Redesigning a minibinder against a DNA methyltransferase-family domain

Our target was a Micrococcaceae protein containing a methylated-DNA-[protein]-cysteine S-methyltransferase DNA binding domain, with this sequence: MNEAGVQEPIEYGQAVHQLARLIPAGAVLSYGDVAELLGSGGPRQVGKAMALAPGGTPWWRVLRANGSIADPLMPVALEHWNEEKLALPEKKVDMNKFRWNPTPAAWDEIDILRSSLGNPKMSEMDDEL

We started from a minibinder of 65 residues: MRNLSPRERRRRVIRAYRGMARIGARGGALKAEQVKALAIFALADRFGLSEDEIKAIIDEWEAEQ

Predicted structure:
């Protein structure tokens, strides 16, 4: 909160990272799902933000729309997916089965993130990072 | 990105990748090769190219360094 009681806008990447931290173990979102929940951006902006995620961000819960993840991330992602009971024989997560459906409490947090973003433009999100 | 020559598109891809790689090098949850993989995903969407095409551009540029 700033001195006027109004929270300063956060950067899009920060919102992506904070939303990712809300995803519970055993649930996933696609890059597009994240943008949809934040109300701005698209898969590329989310992917860029996830590439720059700080430690503690559960990046293995944010996947391509088909439930896969890029090969260099796969060894570590598989360990997490197995622990969270997400793995399937084809090294993919079944997005239809495991897509996160936020609780009302989680939606309160998501609404805070959406309001904190200040309606960034696509070009600003690309340059931001 | 309409009307970009292949040479100019390559230059812009490389510039965007370098920016992400510099920030990623400051440390985080992912190693450099993992940062590169997600950058390739984002850049493919941004420039309307396949991931293989983006990777080829980046790999060629890295080989020239």
């Amino acid at each position: 909160m700033n001195e006027a009681g109004v929270q300063e806008p956060i950067e899009y990447g920060q919102a992506v990272h904070q939303l990712a931290r809300l995803i519970p173990a055993g649930a996933v979102l696609s890059y597009g799902d994240v943008a949809e929940l934040l109300g701005s951006g698209g898969p590329r902006q989310v992917g860029k933000a996830m590439a720059l995620a700080p430690g503690g961000t559960p990046w293995w819960r944010v996947l391509r729309a088909n439930g896969s993840i890029a090969d260099p991330l796969m060894p570590v992602a598989l360990e997490h997916w197995n622990e969270e009971k997400l793995a399937l024989p084809e090294k993919k997560v079944d997005m239809n089965k495991f897509r996160w459906n936020p609780t009302p409490a989680a939606w309160d947090e998501i609404d805070i993130l959406r309001s904190s973003l200040g309606n960034p433009k696509m070009s600003e999100m690309d340059d931001e990072l | 990105m309409r009307n970009l020559s292949p040479r100019e598109r390559r230059r812009r891809v490389i510039r965007a990748y370098r920016g992400m790689a510099r920030i990623g090098a400051r440390g985080g949850a992912l190693k450099a090769e993992q940062v590169k993989a997600l950058a390739i995903f984002a850049l493919a969407d941004r420039f309307g190219l396949s991931e293989d095409e983006i990777k080829a551009i980046i790999d060629e540029w890295e080989a020239e360094q």

The site combined a nonpolar patch, including target M50, A51, L52, W59, P72 and L73, with basic target residues R44, K48 and R64. The binder laid its second helix across this surface, supported by a loop and both other helices. All structures and effects on binding here were computational judgments, and none was measured. Each step was compared with the best design so far, which I'll call the reference, and every substitution was in the binder.

In step one, due to E33Q and E51D, the predicted interaction was undermined. Binder E33 had rested against target P72, and binder E51 had formed a salt bridge with target R64. One substitution removed a charge and the other shortened an acidic side chain. The variant could not be placed reliably, and this step alone could not divide the blame.

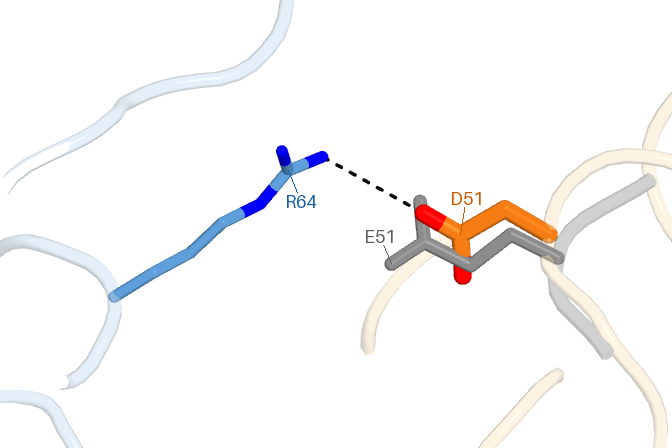
E51D beside target R64, with the old side chain in gray, the new one in orange and the target in blue. In every panel, a dashed line is a polar contact in that particular model; the text follows the consensus of the predictions, so the two can differ.

The mutant in step two, A29G, was classed as strongly reducing predicted affinity. In the binder's loop, A29 had touched target A53, and their backbones had shared a hydrogen bond. Glycine can make that bond too, but no dependable binding mode emerged. Losing the methyl group probably cost some packing and made the loop too flexible.

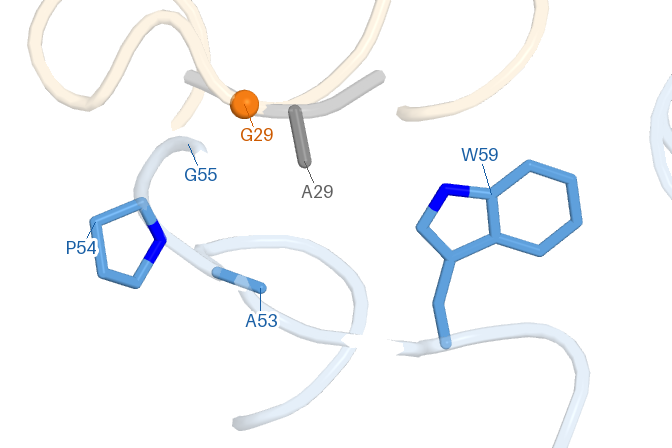
A29G with target A53, P54, G55 and W59.

Step three made two changes to the first helix, P6R and I23E, and predicted binding stayed about the same. Binder position 6 had no lasting contact before or after. E23 lay against target L52 as isoleucine had, plausibly through the methylene groups of glutamate, and binder L30 picked up target L73. Neither substitution was kept.

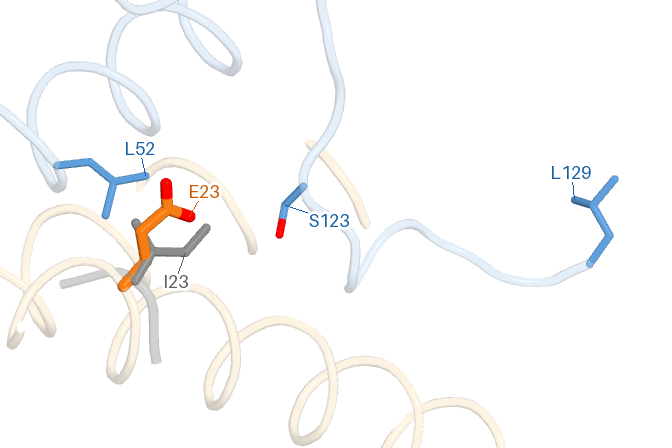
I23E with target L52, S123 and L129.

Taken together, E33R and F41E in step four appeared to disfavor modelled binding heavily. Binder F41 had fitted against target Y31, P43 and G47, a surface suited to an aromatic ring, and binder E33 had touched target P72. Afterward the binder's placement was uncertain. Burying a carboxylate in place of the ring was a likely cost, although the charge reversal at 33 may have contributed.

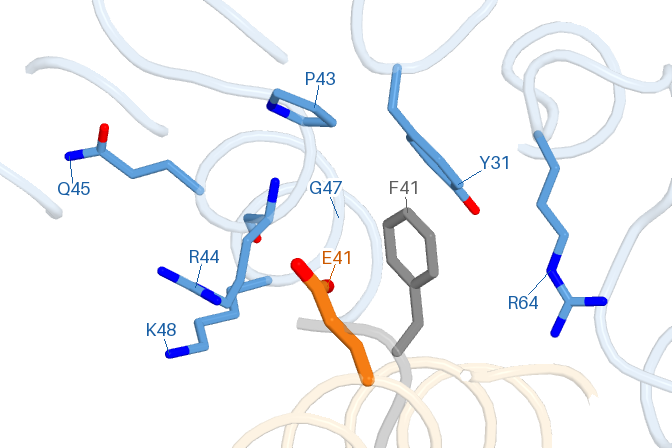
F41E among target residues including Y31, P43, R44 and G47.

In step five, the variant E51A gave a large loss of predicted affinity. Alanine removed the third helix's salt bridge to target R64, and the model no longer settled on a complex. This suggested that the charge pair was an important anchor.

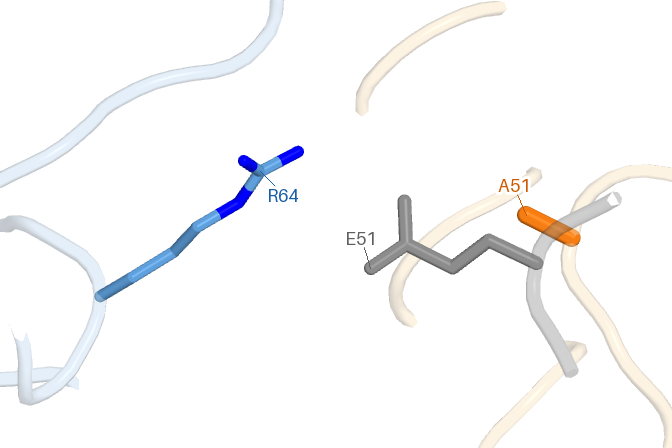
E51A beside target R64.

Were step six's Q34M adopted, the target was expected to be held more weakly. In the binder's second helix, Q34 had contacted target P72 and L73 and hydrogen-bonded to the backbone of P72. Methionine offered similar bulk without a hydrogen-bond donor. The arrangement became unreliable, so the amide probably mattered here.

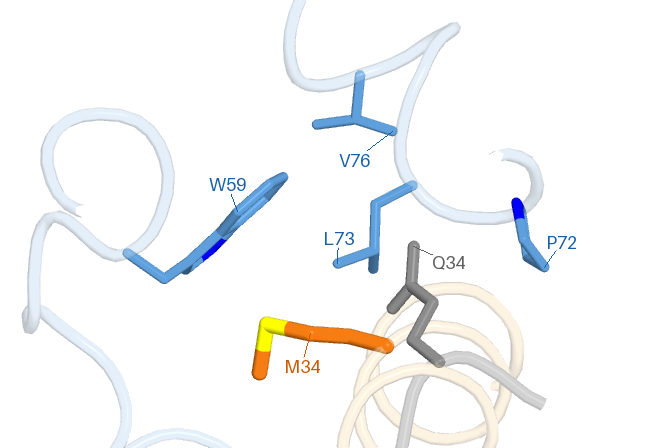
Q34M with target W59, P72, L73 and V76.

In step seven, owing to L30V, the computed interaction was badly undermined. From the binder's loop, L30 had reached target A51 and W59, whereas the variant had no trustworthy placement. Valine is also nonpolar, but it is shorter and branches nearer the backbone, so it may have fallen short of the tryptophan or strained the loop.

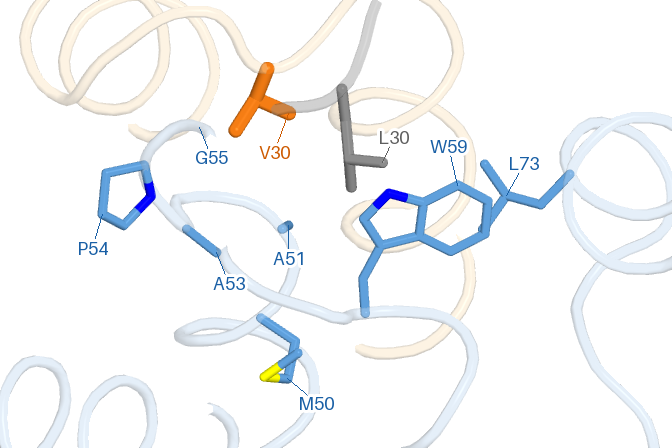
L30V with target residues including A51, W59 and L73.

Step eight's mutant, L38I, was classed as reducing predicted affinity. Binder L38, in the middle of the second helix, had nestled among target Y31, M50, A51 and L73. Isoleucine merely moved a branch, yet the complex became uncertain. Shape apparently counted here as well as hydrophobicity.

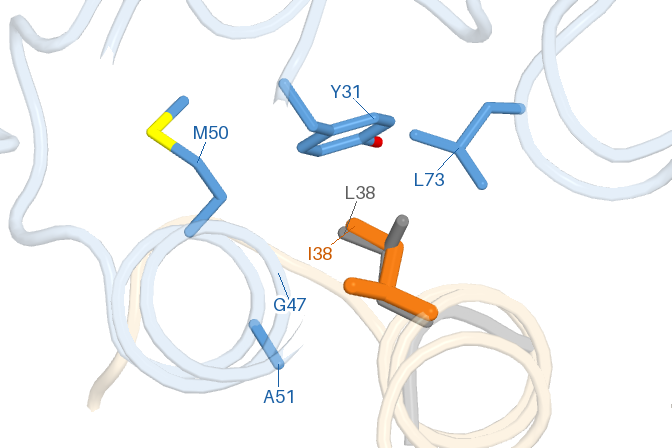
L38I with target Y31, G47, M50, A51 and L73.

Step nine made a single change, E51D, and the predicted outcome was a decline. Aspartate kept the charge that had paired with target R64, but yielded no reliable structure of the complex. Being one methylene shorter, it probably reached the arginine less well. The penalty was milder than with alanine, and was enough to account for step one.

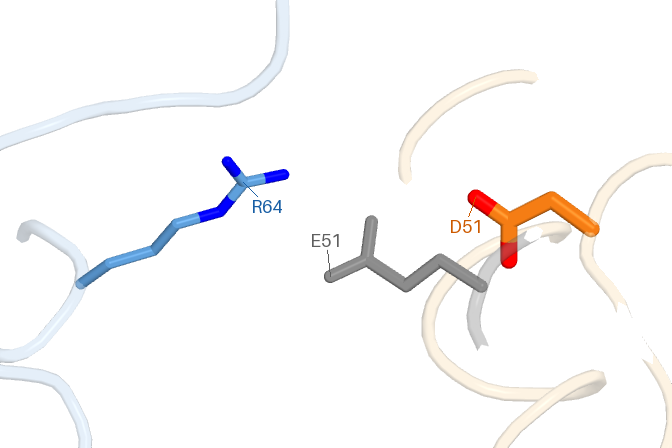
E51D next to target R64.

Taken as a pair, I23E and G24A in step ten appeared to favor modelled binding. Binder E23 kept the contact with target L52. Binder G24 had just grazed L52, while A24 brushed both target A51 and L52, and binder L30 again gained target L73. Since I23E and that L30 contact had brought no benefit in step three, alanine may have helped by steadying the first helix, but it was never tested alone. Both substitutions entered the new reference.

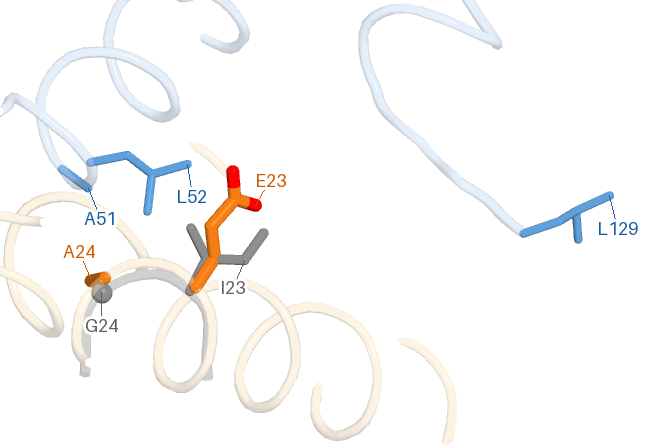
I23E and G24A with target A51, L52 and L129.

In step eleven, the variant with L38D and E51D showed a large loss of predicted affinity. Binder L38 had been lying against target M50, A51 and L73, with binder E51 bridging to target R64, and now no credible fit was found. A charge in that nonpolar patch probably added to the cost of shortening the acid.

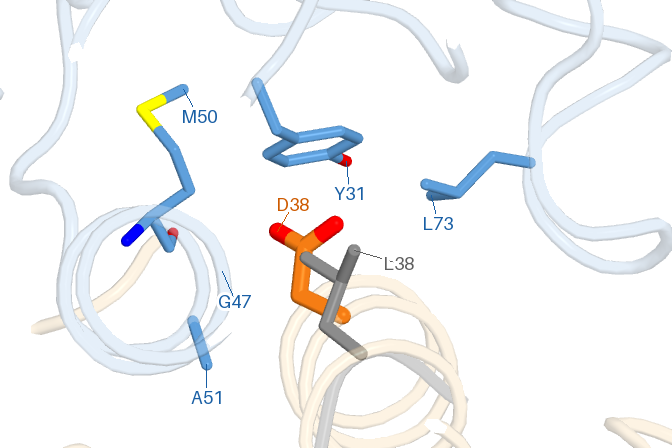
L38D with target Y31, G47, M50, A51 and L73.

Were W61Y adopted at step twelve, the predicted hold on the target would be weaker. Neither tryptophan nor tyrosine at this position in the binder's third helix made a persistent target contact, so the contacts did not explain the result.

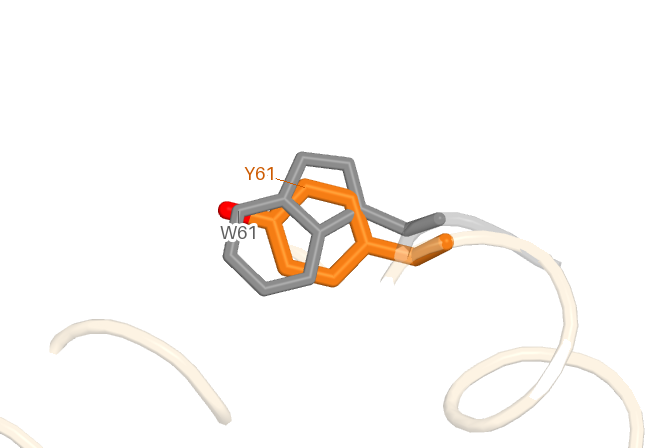
W61Y, with no target residue near enough to draw.

In step thirteen, due to E33P and E51L, the modelled interaction was severely undermined. Leucine could not replace the salt bridge to target R64, and proline may have altered the start of the second helix, where E33 had met target P72. The binder could not be positioned with confidence. Given E51A, losing the acid could have been sufficient, leaving proline's share unknown.

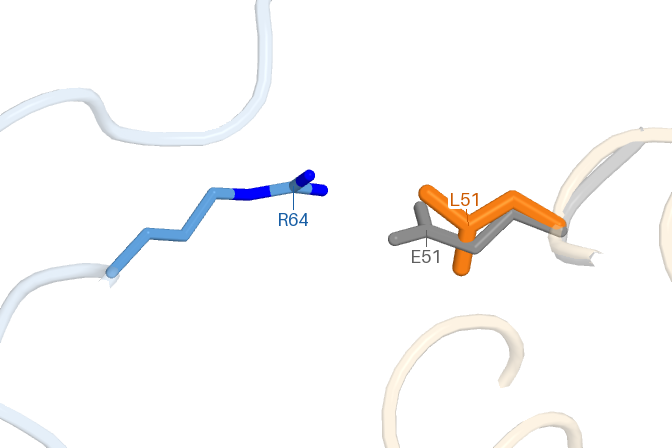
E51L near target R64, with the variant laid onto the earlier design's pose.

The mutant in step fourteen, R46P, was classed as greatly enhancing predicted affinity. Near the end of the binder's second helix, R46 had contacted target R44 and E128, whereas proline settled against target M125 and L129. Binder F41 gained a backbone hydrogen bond to target R44 and a contact with target R64, and binder E51 added a salt bridge to R44, although binder E33 left target P72.

Proline often disrupts helices, but so near the end it may have been tolerated, offering a compact nonpolar ring. Removing a positive charge beside target R44 may also have freed that arginine to engage other partners. This variant became the reference.

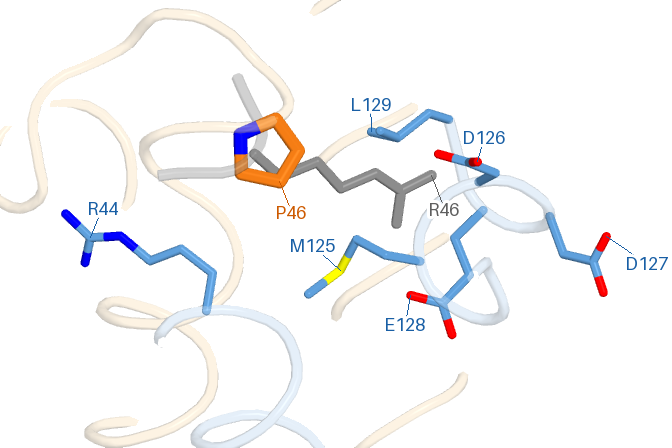
R46P with target residues including R44, M125, E128 and L129.

Step fifteen brought two changes to the second helix, A37S and L43I, and the computed outcome was a steep decline. Serine still met target P72 as alanine had, but isoleucine lost leucine's faint touch on target M125, and binder F41 lost target R64. A hydroxyl may have suited the proline ring poorly, and both new residues favor helices less than the old ones. Their effects were not separated.

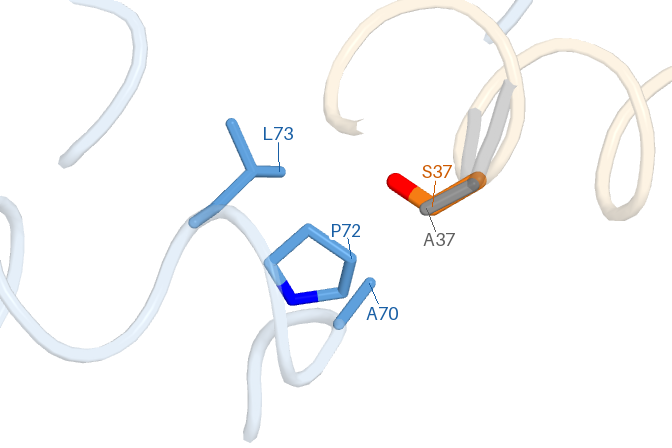
A37S with target A70, P72 and L73.

Taken on its own, P46E in step sixteen appeared to disfavor predicted binding strongly. Glutamate traded target M125 and L129 for contact with target R44 and a salt bridge to target K48. Binder A29 gained target P54 and binder E33 regained target P72, but binder F41 and E51 both lost their ties to R44. The new charge pair apparently could not repay those losses, suggesting that proline had done more than remove a positive charge.

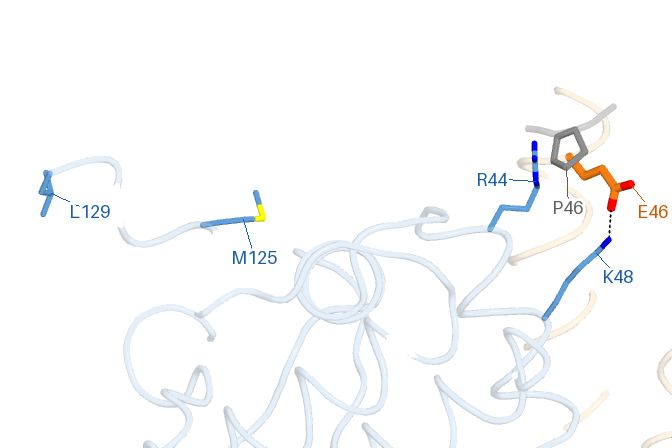
P46E with target R44, K48, M125 and L129.

The best design was therefore that of step fourteen, carrying I23E, G24A and R46P, and it was predicted to bind far better than the start: MRNLSPRERRRRVIRAYRGMAREAARGGALKAEQVKALAIFALADPFGLSEDEIKAIIDEWEAEQ

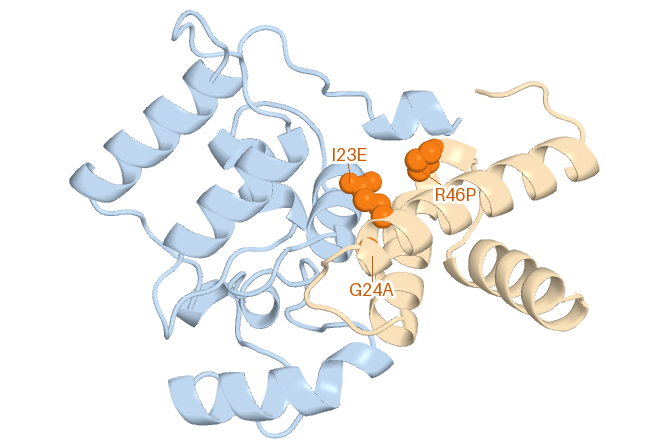
The whole final complex, with the target pale blue, the binder pale orange and the side chains changed by I23E, G24A and R46P as orange spheres.

So what did this target want from a binder? On the nonpolar patch, the predictions favored leucine at binder positions 30 and 38, against target A51, L73 and their neighbors. They favored alanine at 29 beside target A53, and glutamine at 34 to bond with the backbone of target P72. On the basic side they favored a full-length glutamate at 51, reaching target R44 and R64, and proline at 46 against target M125 and L129. Support for the binder's aromatic F41, small A37, and E23 with A24 came only from paired substitutions.

The predictions argued against glycine at binder position 29, beta-branched replacements for the interface leucines, losing the amide at 34, shortening or removing the acid at 51, and arginine or glutamate at 46. Acids at 38 and 41 also looked unwise, and even W61, with no lasting target contact, was better kept than swapped for tyrosine.